# Tuning a nanobody against a bacterial DUF4258 protein

The target is a bacterial DUF4258 domain-containing protein.

Target sequence: MKIIRDCFGRSIRLTDERMAHILQHPEMIDMEAEIDRVLQSPSEVRLSRSDQSVQLFYEYYAKTRVGGKWLSVVVKYANDDGFVVTAYLTDRLKPGECIWPKK

Starting nanobody (VHH), numbered sequentially rather than by an antibody scheme: QVQLQESGGGLVQAGGSLRLSCAASGSISSVTVAGWYRQAPGKQREFVAISIRTNLNYAGSVKGRFTISRDNAKNTVYLQMNSLEPEDTAVYYCNVLKSGRQYWGQGTQVTVSA

Structure prediction before any mutation:
């Protein structure tokens, strides 16, 4: 397990089991360092419309195994801390209230 | 820090078997995740098999033919490969996750002739 400080200064847990599930997607094999970077310095963070405890961290990468894509890192906050639920590459950001950058 | 070294690759005829070994420099008894990946010529590295605690998972193309296992006393991860096909020809890489970091071996060549 590792702990990453997010762009808001919050502690985010990433377990080896969760990382293993992310890395089973072939396009994600080379993206482990980028997960840390997106949590620390995202282009944008959005609230999930379907689950108020979930926030999605986004950063664009021009060169991935599947071309230029957004990296989405999904974090669930419970009590006083958060944990990574999943991460994936996508062409578009999910709709939701943008909470980062700060206004 | 973990260093990994694969062995057991070679040339085998279709229908044959090989057992790959991955020797680790540090104890793997505390390592929750170990796995095998492969890279065929001209293709990207792809998932083959993974052990997450006691849960095992396999790529569809190898399920029923390949078995991942560990021997903590020997500090080694194995891939038993049965009923090999020419399409299994690749460099096979051992992988371990520790503290959120991937550790890779150097790879071992497996060549399956028709």
């Amino acid at each position: 397990m590792k702990i990453i400080r997010d762009c808001f200064g919050r502690s985010i847990r990433l377990t080896d089991e969760r990382m293993a599930h992310i890395l089973q997607h072939p396009e994600m094999i080379d993206m482990e360092a980028e997960i840390d970077r997106v949590l620390q310095s995202p282009s944008e963070v959005r609230l999930s419309r379907s689950d108020q405890s979930v926030q999605l961290f986004y950063e664009y990468y021009a060169k991935t195994r599947v071309g230029g894509k957004w990296l989405s890192v999904v974090v669930k906050y419970a009590n006083d801390d958060g944990f990574v639920v999943t991460a994936y590459l996508t062409d578009r950001l999910k709709p939701g209230e943008c909470i980062w950058p700060k206004k | 820090q973990v260093q990994l070294q694969e062995s057991g690759g070679g040339l085998v005829q279709a229908g044959g078997s090989l057992r790959l070994s991955c020797a680790a420099s540090g104890s793997i008894s505390s390592v929750t995740v170990a796995g095998w990946y492969r890279q065929a010529p001209g293709k990207q590295r792809e998932f083959v098999a993974i052990s997450i605690r006691t849960n095992l998972n396999y790529a569809g193309s190898v399920k029923g033919r390949f078995t991942i296992s560990r021997d903590n006393a020997k500090n080694t991860v194995y891939l038993q490969m049965n009923s090999l096909e020419p399409e299994d020809t690749a460099v096979y890489y051992c992988n371990v996750l520790k503290s959120g970091r991937q550790y890779w071996g150097q790879g071992t060549q497996v060549t399956v002739s028709a």

All structures and binding outcomes here are computational predictions, not measurements.

## Step 1: Ile52 to Lys

Changing the nanobody's Ile52 to Lys is predicted to diminish binding. In the parent, the best design so far, this CDR2 isoleucine rests against Glu17, Ala20 and His21 on a target helix. Lysine only grazes Ala20 and Gln24, and a new contact between framework Arg45 and the target's Ile29 does not compensate. A positive charge near Glu17 might look attractive, but no salt bridge appears, so the mutation seems to give up hydrophobic packing for little return.

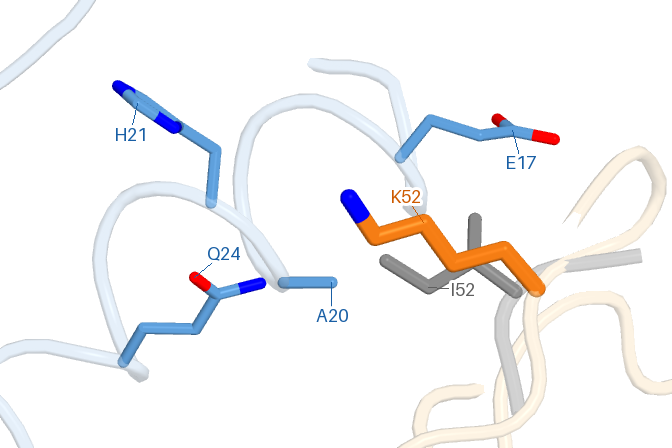
Ile52 to Lys beside target Glu17, Ala20, His21 and Gln24, with the old side chain gray, the new one orange and target residues blue. Here and below, any dashes link polar atoms that lie close in one sampled model; some don't hold up in repeat predictions, and the text doesn't count them.

## Step 2: Leu97 to Met

Leu97 to Met, in CDR3, is computed to be unfavorable. The leucine lies across the target's Asp16, Met19, Ala20 and Leu23, which line one face of the same helix. With methionine, the nanobody has no reliable placement, so there are no new contacts to inspect. Both residues are hydrophobic, which suggests that shape matters: a flexible, unbranched chain may cover this patch less well.

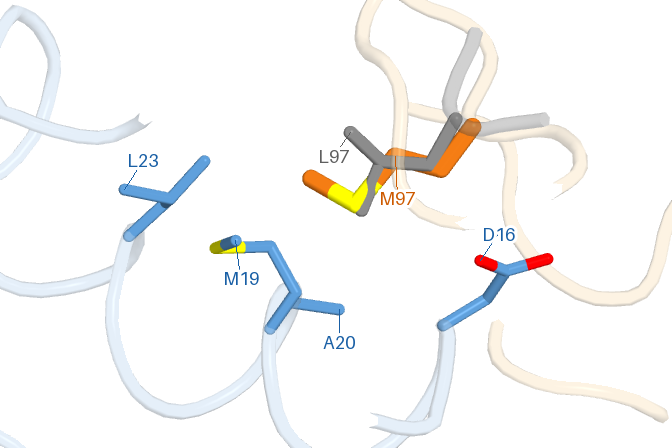
Leu97 to Met, with target Asp16, Met19, Ala20 and Leu23.

## Step 3: Ser99 to Phe and Arg101 to Asn

With Ser99 to Phe and Arg101 to Asn, both in CDR3, the modelled interface deteriorates. The parent's Ser99 hydrogen-bonds through its backbone to the target's Asp16, while Arg101 only brushes the target's Glu32. The variant's binding geometry is uncertain. Neither original side chain has a substantial contact to lose, so the contacts do not explain the decline or show which mutation causes it.

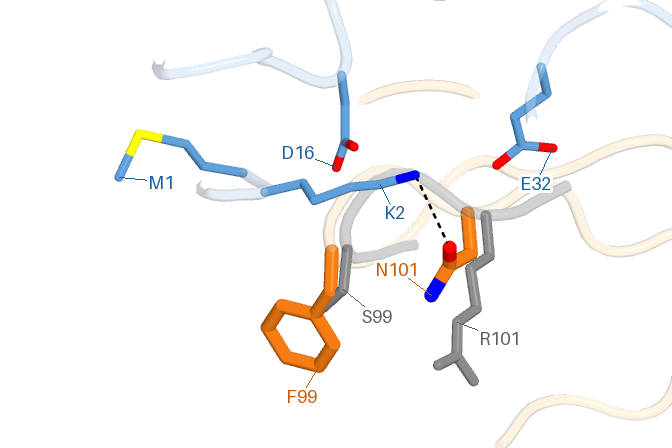
Ser99 to Phe and Arg101 to Asn, near target Met1, Lys2, Asp16 and Glu32.

## Step 4: Arg53 to His and Leu97 to Gly

Pairing Arg53 to His with Leu97 to Gly is predicted to be severely damaging. In the parent, CDR2's Arg53 forms a salt bridge with the target's Glu17, and Leu97 covers the helix face around Met19 and Leu23. No convincing complex emerges for the variant. Histidine is shorter than arginine and mostly uncharged, and glycine has no side chain to pack, so either mutation could plausibly remove an anchor.

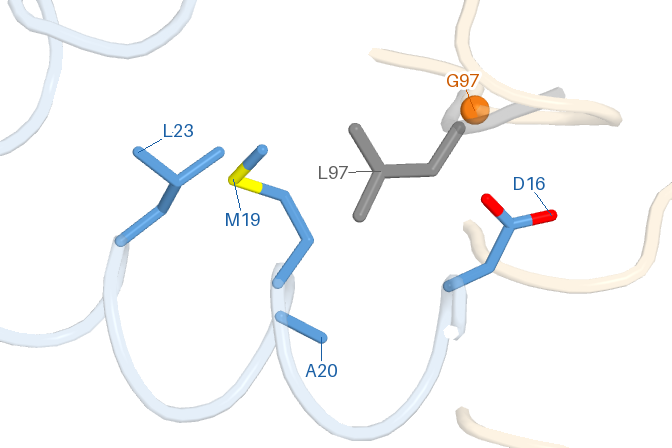
Leu97 to Gly, laid onto the parent's pose, with target Asp16, Met19, Ala20 and Leu23.

## Step 5: Asn57 to Tyr and Gln102 to Asn

Together, Asn57 to Tyr and Gln102 to Asn are computed to be highly unfavorable. Asn57, in CDR2, hydrogen-bonds to the target's Gln24. Gln102, in CDR3, leans on the target's Leu23 and Glu32 and hydrogen-bonds to Glu32 and the backbone of Ile29.

The variant cannot be placed with confidence. Hydrogen bonds depend closely on distance and angle, so a much larger residue at 57 or a shorter amide at 102 might upset them, though their effects cannot be separated.

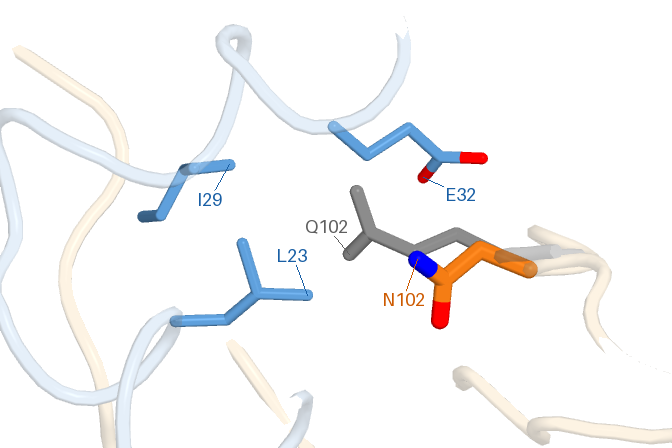
Gln102 to Asn, overlaid on the parent's pose, beside target Leu23, Ile29 and Glu32.

## Step 6: Leu97 to Tyr and Gln102 to Ala

The combination of Leu97 to Tyr and Gln102 to Ala is predicted to boost binding. Tyrosine covers the same target residues as leucine did: Asp16, Met19, Ala20 and Leu23. Alanine gives up the glutamine's side-chain contacts but keeps its backbone hydrogen bond to Glu32.

The surroundings shift too. The nanobody's framework Tyr37 now presses against the target's Leu23 and hydrogen-bonds to its backbone. Framework Arg45 gains contact with the target's Ile29 but loses its backbone hydrogen bond to Arg65, and the nanobody's Val33 and Ile52 stop packing against Ala20.

Perhaps a broad, rigid ring suits the helix face, while the small alanine lets the framework settle closer. Neither mutation is tested alone, so the credit belongs to the pair, and both pass into the new parent.

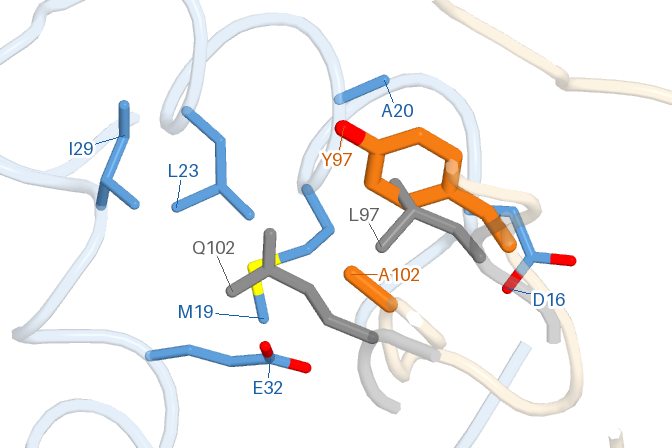
Leu97 to Tyr and Gln102 to Ala, with target Asp16, Met19, Ala20, Leu23, Ile29 and Glu32.

## Step 7: Lys98 to Arg

Lys98 to Arg is predicted to be tolerated, with no clear gain or loss. Either side chain at this CDR3 position makes only glancing contact with the target's Asp16. The swap preserves the positive charge and adds no interaction, which probably explains the lack of change. The parent keeps its lysine.

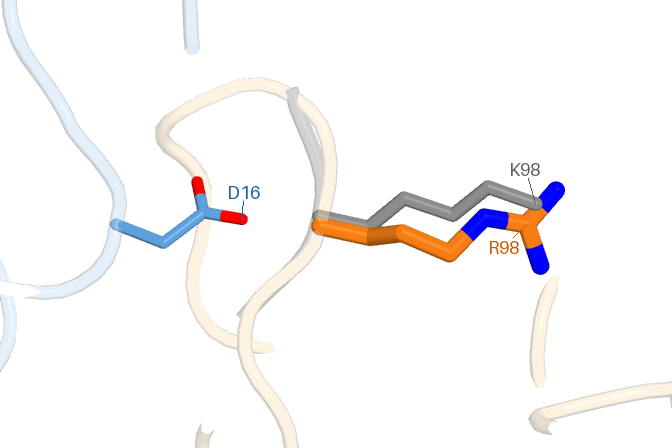
Lys98 to Arg next to target Asp16.

## Step 8: Gly100 to Leu

The modelled interface deteriorates sharply on changing Gly100 to Leu. In the parent, the backbone of this CDR3 glycine hydrogen-bonds to the target's Lys2 and Asp16, whereas the variant finds no dependable binding arrangement. Glycine can approach a surface closely and adopt backbone angles that strain other residues. Leucine may crowd the target, distort the loop, or both.

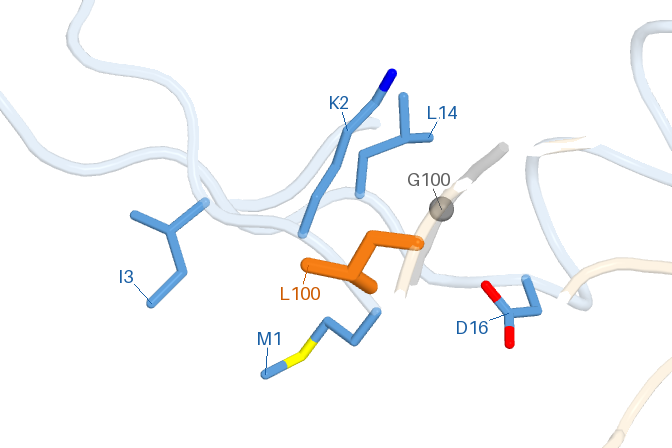
Gly100 to Leu, laid onto the parent's pose, among target Met1, Lys2, Ile3, Leu14 and Asp16.

## Step 9: Ile50 to Tyr and Gly100 to Leu

Ile50 to Tyr alongside Gly100 to Leu is predicted to diminish binding greatly. Ile50, in CDR2, only skims the target's Ala20 and Gln24 in this parent, while Gly100 supplies the backbone bonds to Lys2 and Asp16. Again the complex is unresolved. Since Leu100 alone is enough for a large predicted loss, this says little about Tyr50 except that it offers no rescue.

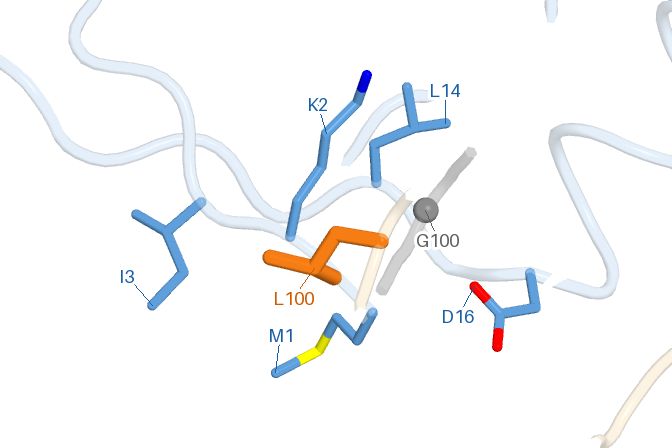
Gly100 to Leu in the double mutant, overlaid on the parent's pose, with target Met1, Lys2, Ile3, Leu14 and Asp16.

## Step 10: Val33 to Ile

With Val33 to Ile, in CDR1, the modelled interface improves. Like valine, isoleucine sits against the target's Asp16 and Glu17. Elsewhere, hydrogen bonds seen in the starting design return, from the nanobody's Arg45 backbone to the target's Arg65 and from its Asn57 to the target's Gln24.

Isoleucine keeps valine's branch next to the backbone and adds a carbon. That may give a snugger fit against the nonpolar parts of the acidic residues and help seat the rest of the nanobody. Ile33 joins Tyr97 and Ala102 in the parent.

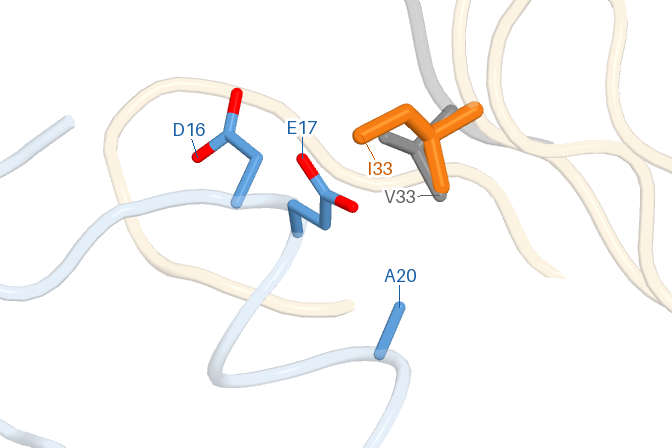
Val33 to Ile, with target Asp16, Glu17 and Ala20.

## Step 11: Tyr97 to Met and Arg101 to Tyr

Tyr97 to Met plus Arg101 to Tyr is computed to be strongly unfavorable. The parent's Tyr97 spans the target's Asp16, Met19, Ala20 and Leu23, while Arg101 lightly touches Lys2, Asp16 and Glu32. The variant yields no trustworthy structure of the complex. Losing the ring is a likely contributor, given methionine's showing in step 2, but Arg101 was also replaced in the unfavorable step 3 and may matter more than its contacts suggest.

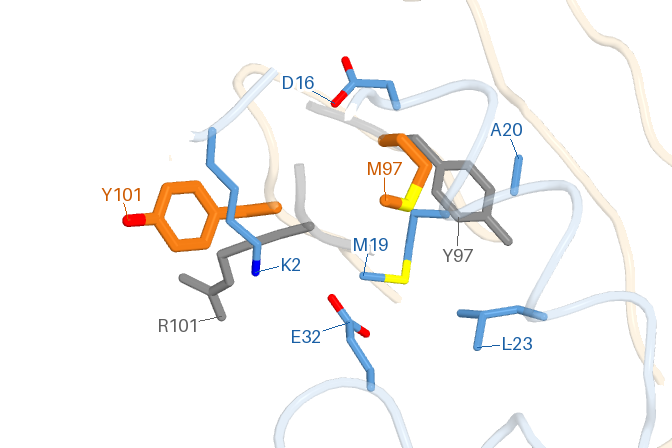
Tyr97 to Met and Arg101 to Tyr, laid onto the parent's pose, with target Lys2, Asp16, Met19, Ala20, Leu23 and Glu32.

## Step 12: Lys98 to Arg

Tried on the parent carrying Ile33, Lys98 to Arg is computed to be neutral. Arginine, like lysine, stays at the fringe of the target's Asp16. The two basic residues appear interchangeable here, and the mutation is not carried forward.

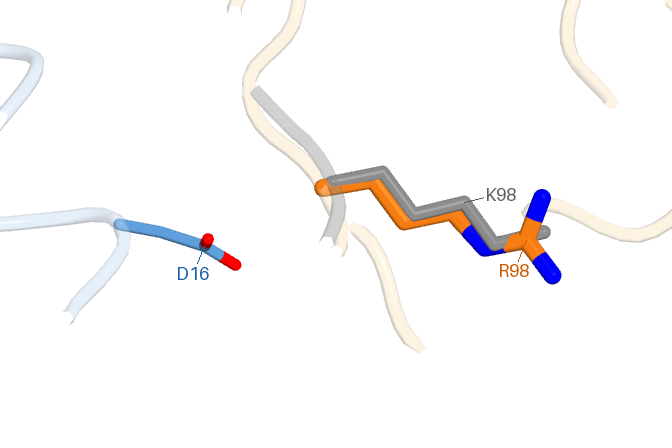
Lys98 to Arg in the Ile33 background, beside target Asp16.

## Step 13: Gly100 to Thr

Mutating Gly100 to Thr is predicted to be very damaging. The nanobody no longer has a well-defined position, so the parent's backbone bonds to the target's Lys2 and Asp16 cannot be confirmed. Threonine is smaller and more polar than leucine, yet it also fares badly. This points to a need for glycine's tiny size or backbone freedom.

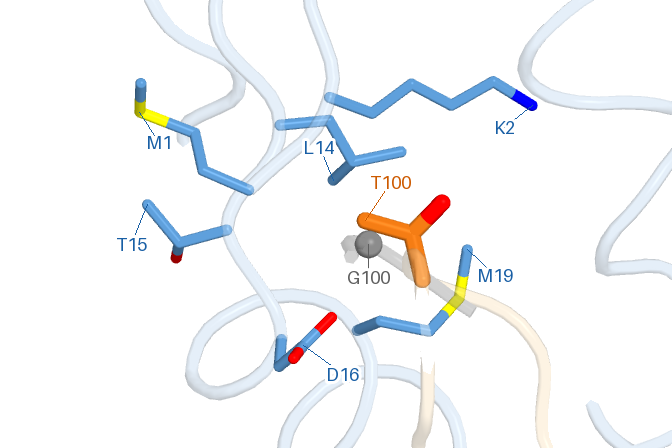
Gly100 to Thr among target Met1, Lys2, Leu14, Thr15, Asp16 and Met19.

## Step 14: Arg53 to Tyr and Asn57 to Arg

When CDR2 receives Arg53 to Tyr and Asn57 to Arg, the modelled interface deteriorates drastically. The original residues provide the salt bridge to the target's Glu17 and the hydrogen bond to Gln24, and without them no credible binding mode is found. Tyrosine cannot supply the charge, and an arginine at 57 apparently cannot stand in for the one at 53. Which change costs more is unknown.

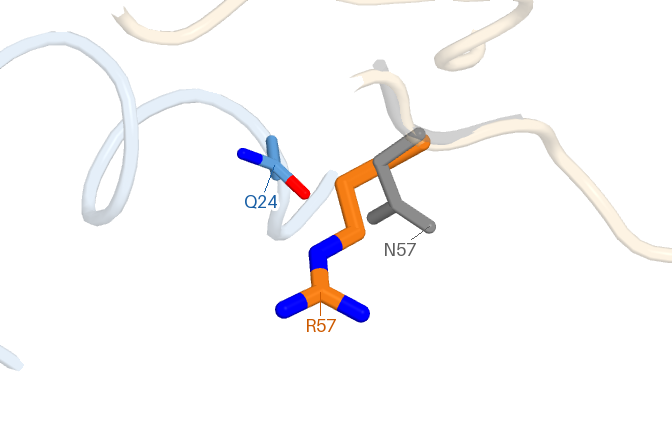
Asn57 to Arg, overlaid on the parent's pose, next to target Gln24.

## Step 15: Ile50 to Leu

Ile50 to Leu leaves predicted binding about the same. In the current parent, isoleucine rests on the target's Ala20. Leucine keeps that contact and also reaches Gln24, but the wider reach brings no clear benefit. Either aliphatic residue seems adequate, and Ile50 stays.

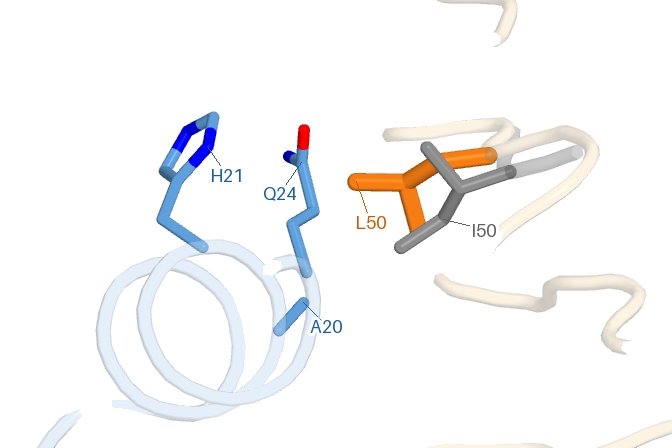
Ile50 to Leu, with target Ala20, His21 and Gln24.

## Step 16: Leu56 to Glu and Ser99 to Tyr

Leu56 to Glu and Ser99 to Tyr are predicted to be tolerated together, without advantage. Position 56, in CDR2, has no lasting contact with the target before or after. Tyr99 retains serine's backbone hydrogen bond to the target's Asp16, presumably because that bond needs no particular side chain. This hints that aromatic bulk at 99 was not the whole problem in step 3, although the parent differed. Neither mutation is kept.

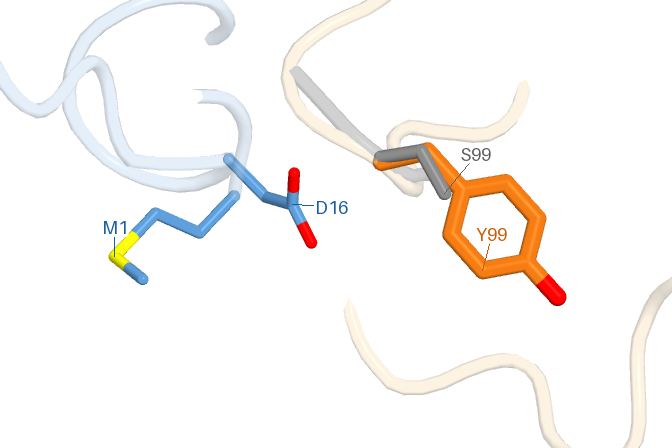
Ser99 to Tyr near target Met1 and Asp16.

## Step 17: Ile33 to Leu and Lys98 to Leu

Combining Ile33 to Leu with Lys98 to Leu is predicted to diminish binding steeply. The parent's Ile33 nestles against the target's Asp16 and Glu17, and Lys98 just reaches Asp16. The variant's orientation is too uncertain to interpret. Moving the branch point at 33 may spoil the fit, or removing a positive charge near an acidic patch may hurt.

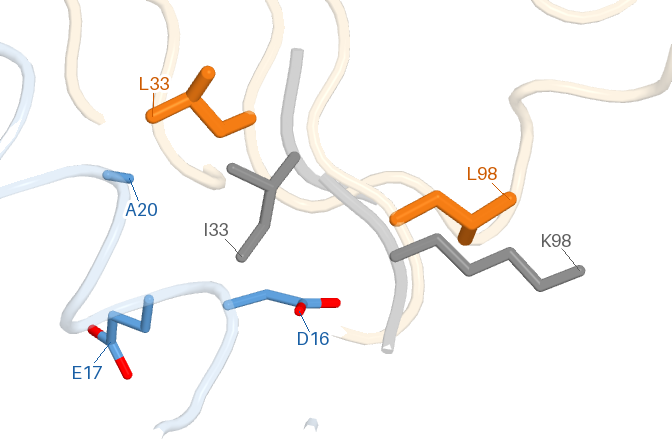
Ile33 to Leu and Lys98 to Leu, with target Asp16, Glu17 and Ala20.

## The best design

The best design comes from step 10 and carries Val33 to Ile, Leu97 to Tyr and Gln102 to Ala. It is computed to be far more favorable than the start, with moderate confidence in the modelled interface.

Final sequence: QVQLQESGGGLVQAGGSLRLSCAASGSISSVTIAGWYRQAPGKQREFVAISIRTNLNYAGSVKGRFTISRDNAKNTVYLQMNSLEPEDTAVYYCNVYKSGRAYWGQGTQVTVSA

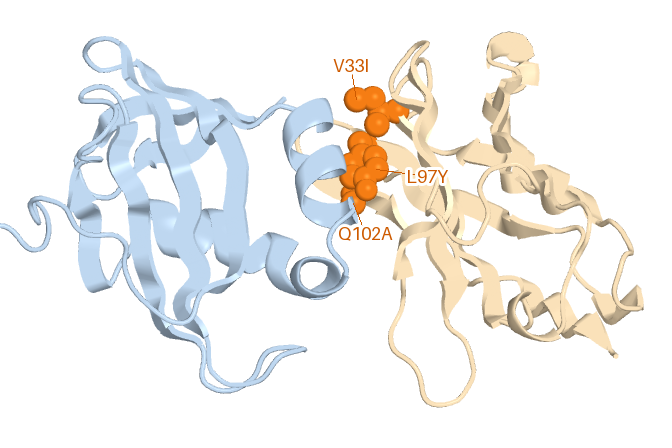
The final complex, with the target pale blue, the nanobody pale orange and the side chains that differ from the start as orange spheres.

## What this target wants from a binder

The predictions favor close packing along the target's helix from Asp16 to Gln24. On the nanobody, that means aromatic Tyr97 paired with small Ala102, isoleucine at 33, hydrophobic Ile52, and isoleucine or leucine at 50. The framework extends the interface: Tyr37, Arg45 and Trp104 meet the target's Ile29, Phe47 meets its Gln24, and Gln44 and Arg45 meet its Arg65.

They also favor keeping the polar anchors. The nanobody's backbone at 99, 100 and 102 engages the target's Lys2, Asp16 and Glu32, with glycine strongly preferred at 100. Positive Arg53 facing Glu17 and the small amide of Asn57 facing Gln24 look worth preserving, although both were changed only in double mutants.

The models leave some freedom at 56 and 99 and accept lysine or arginine at 98. They argue against a side chain at 100, lysine at 52 and methionine at 97, and, less directly, against glycine at 97, leucine at 33 or removing the positive charges at 98 and 101.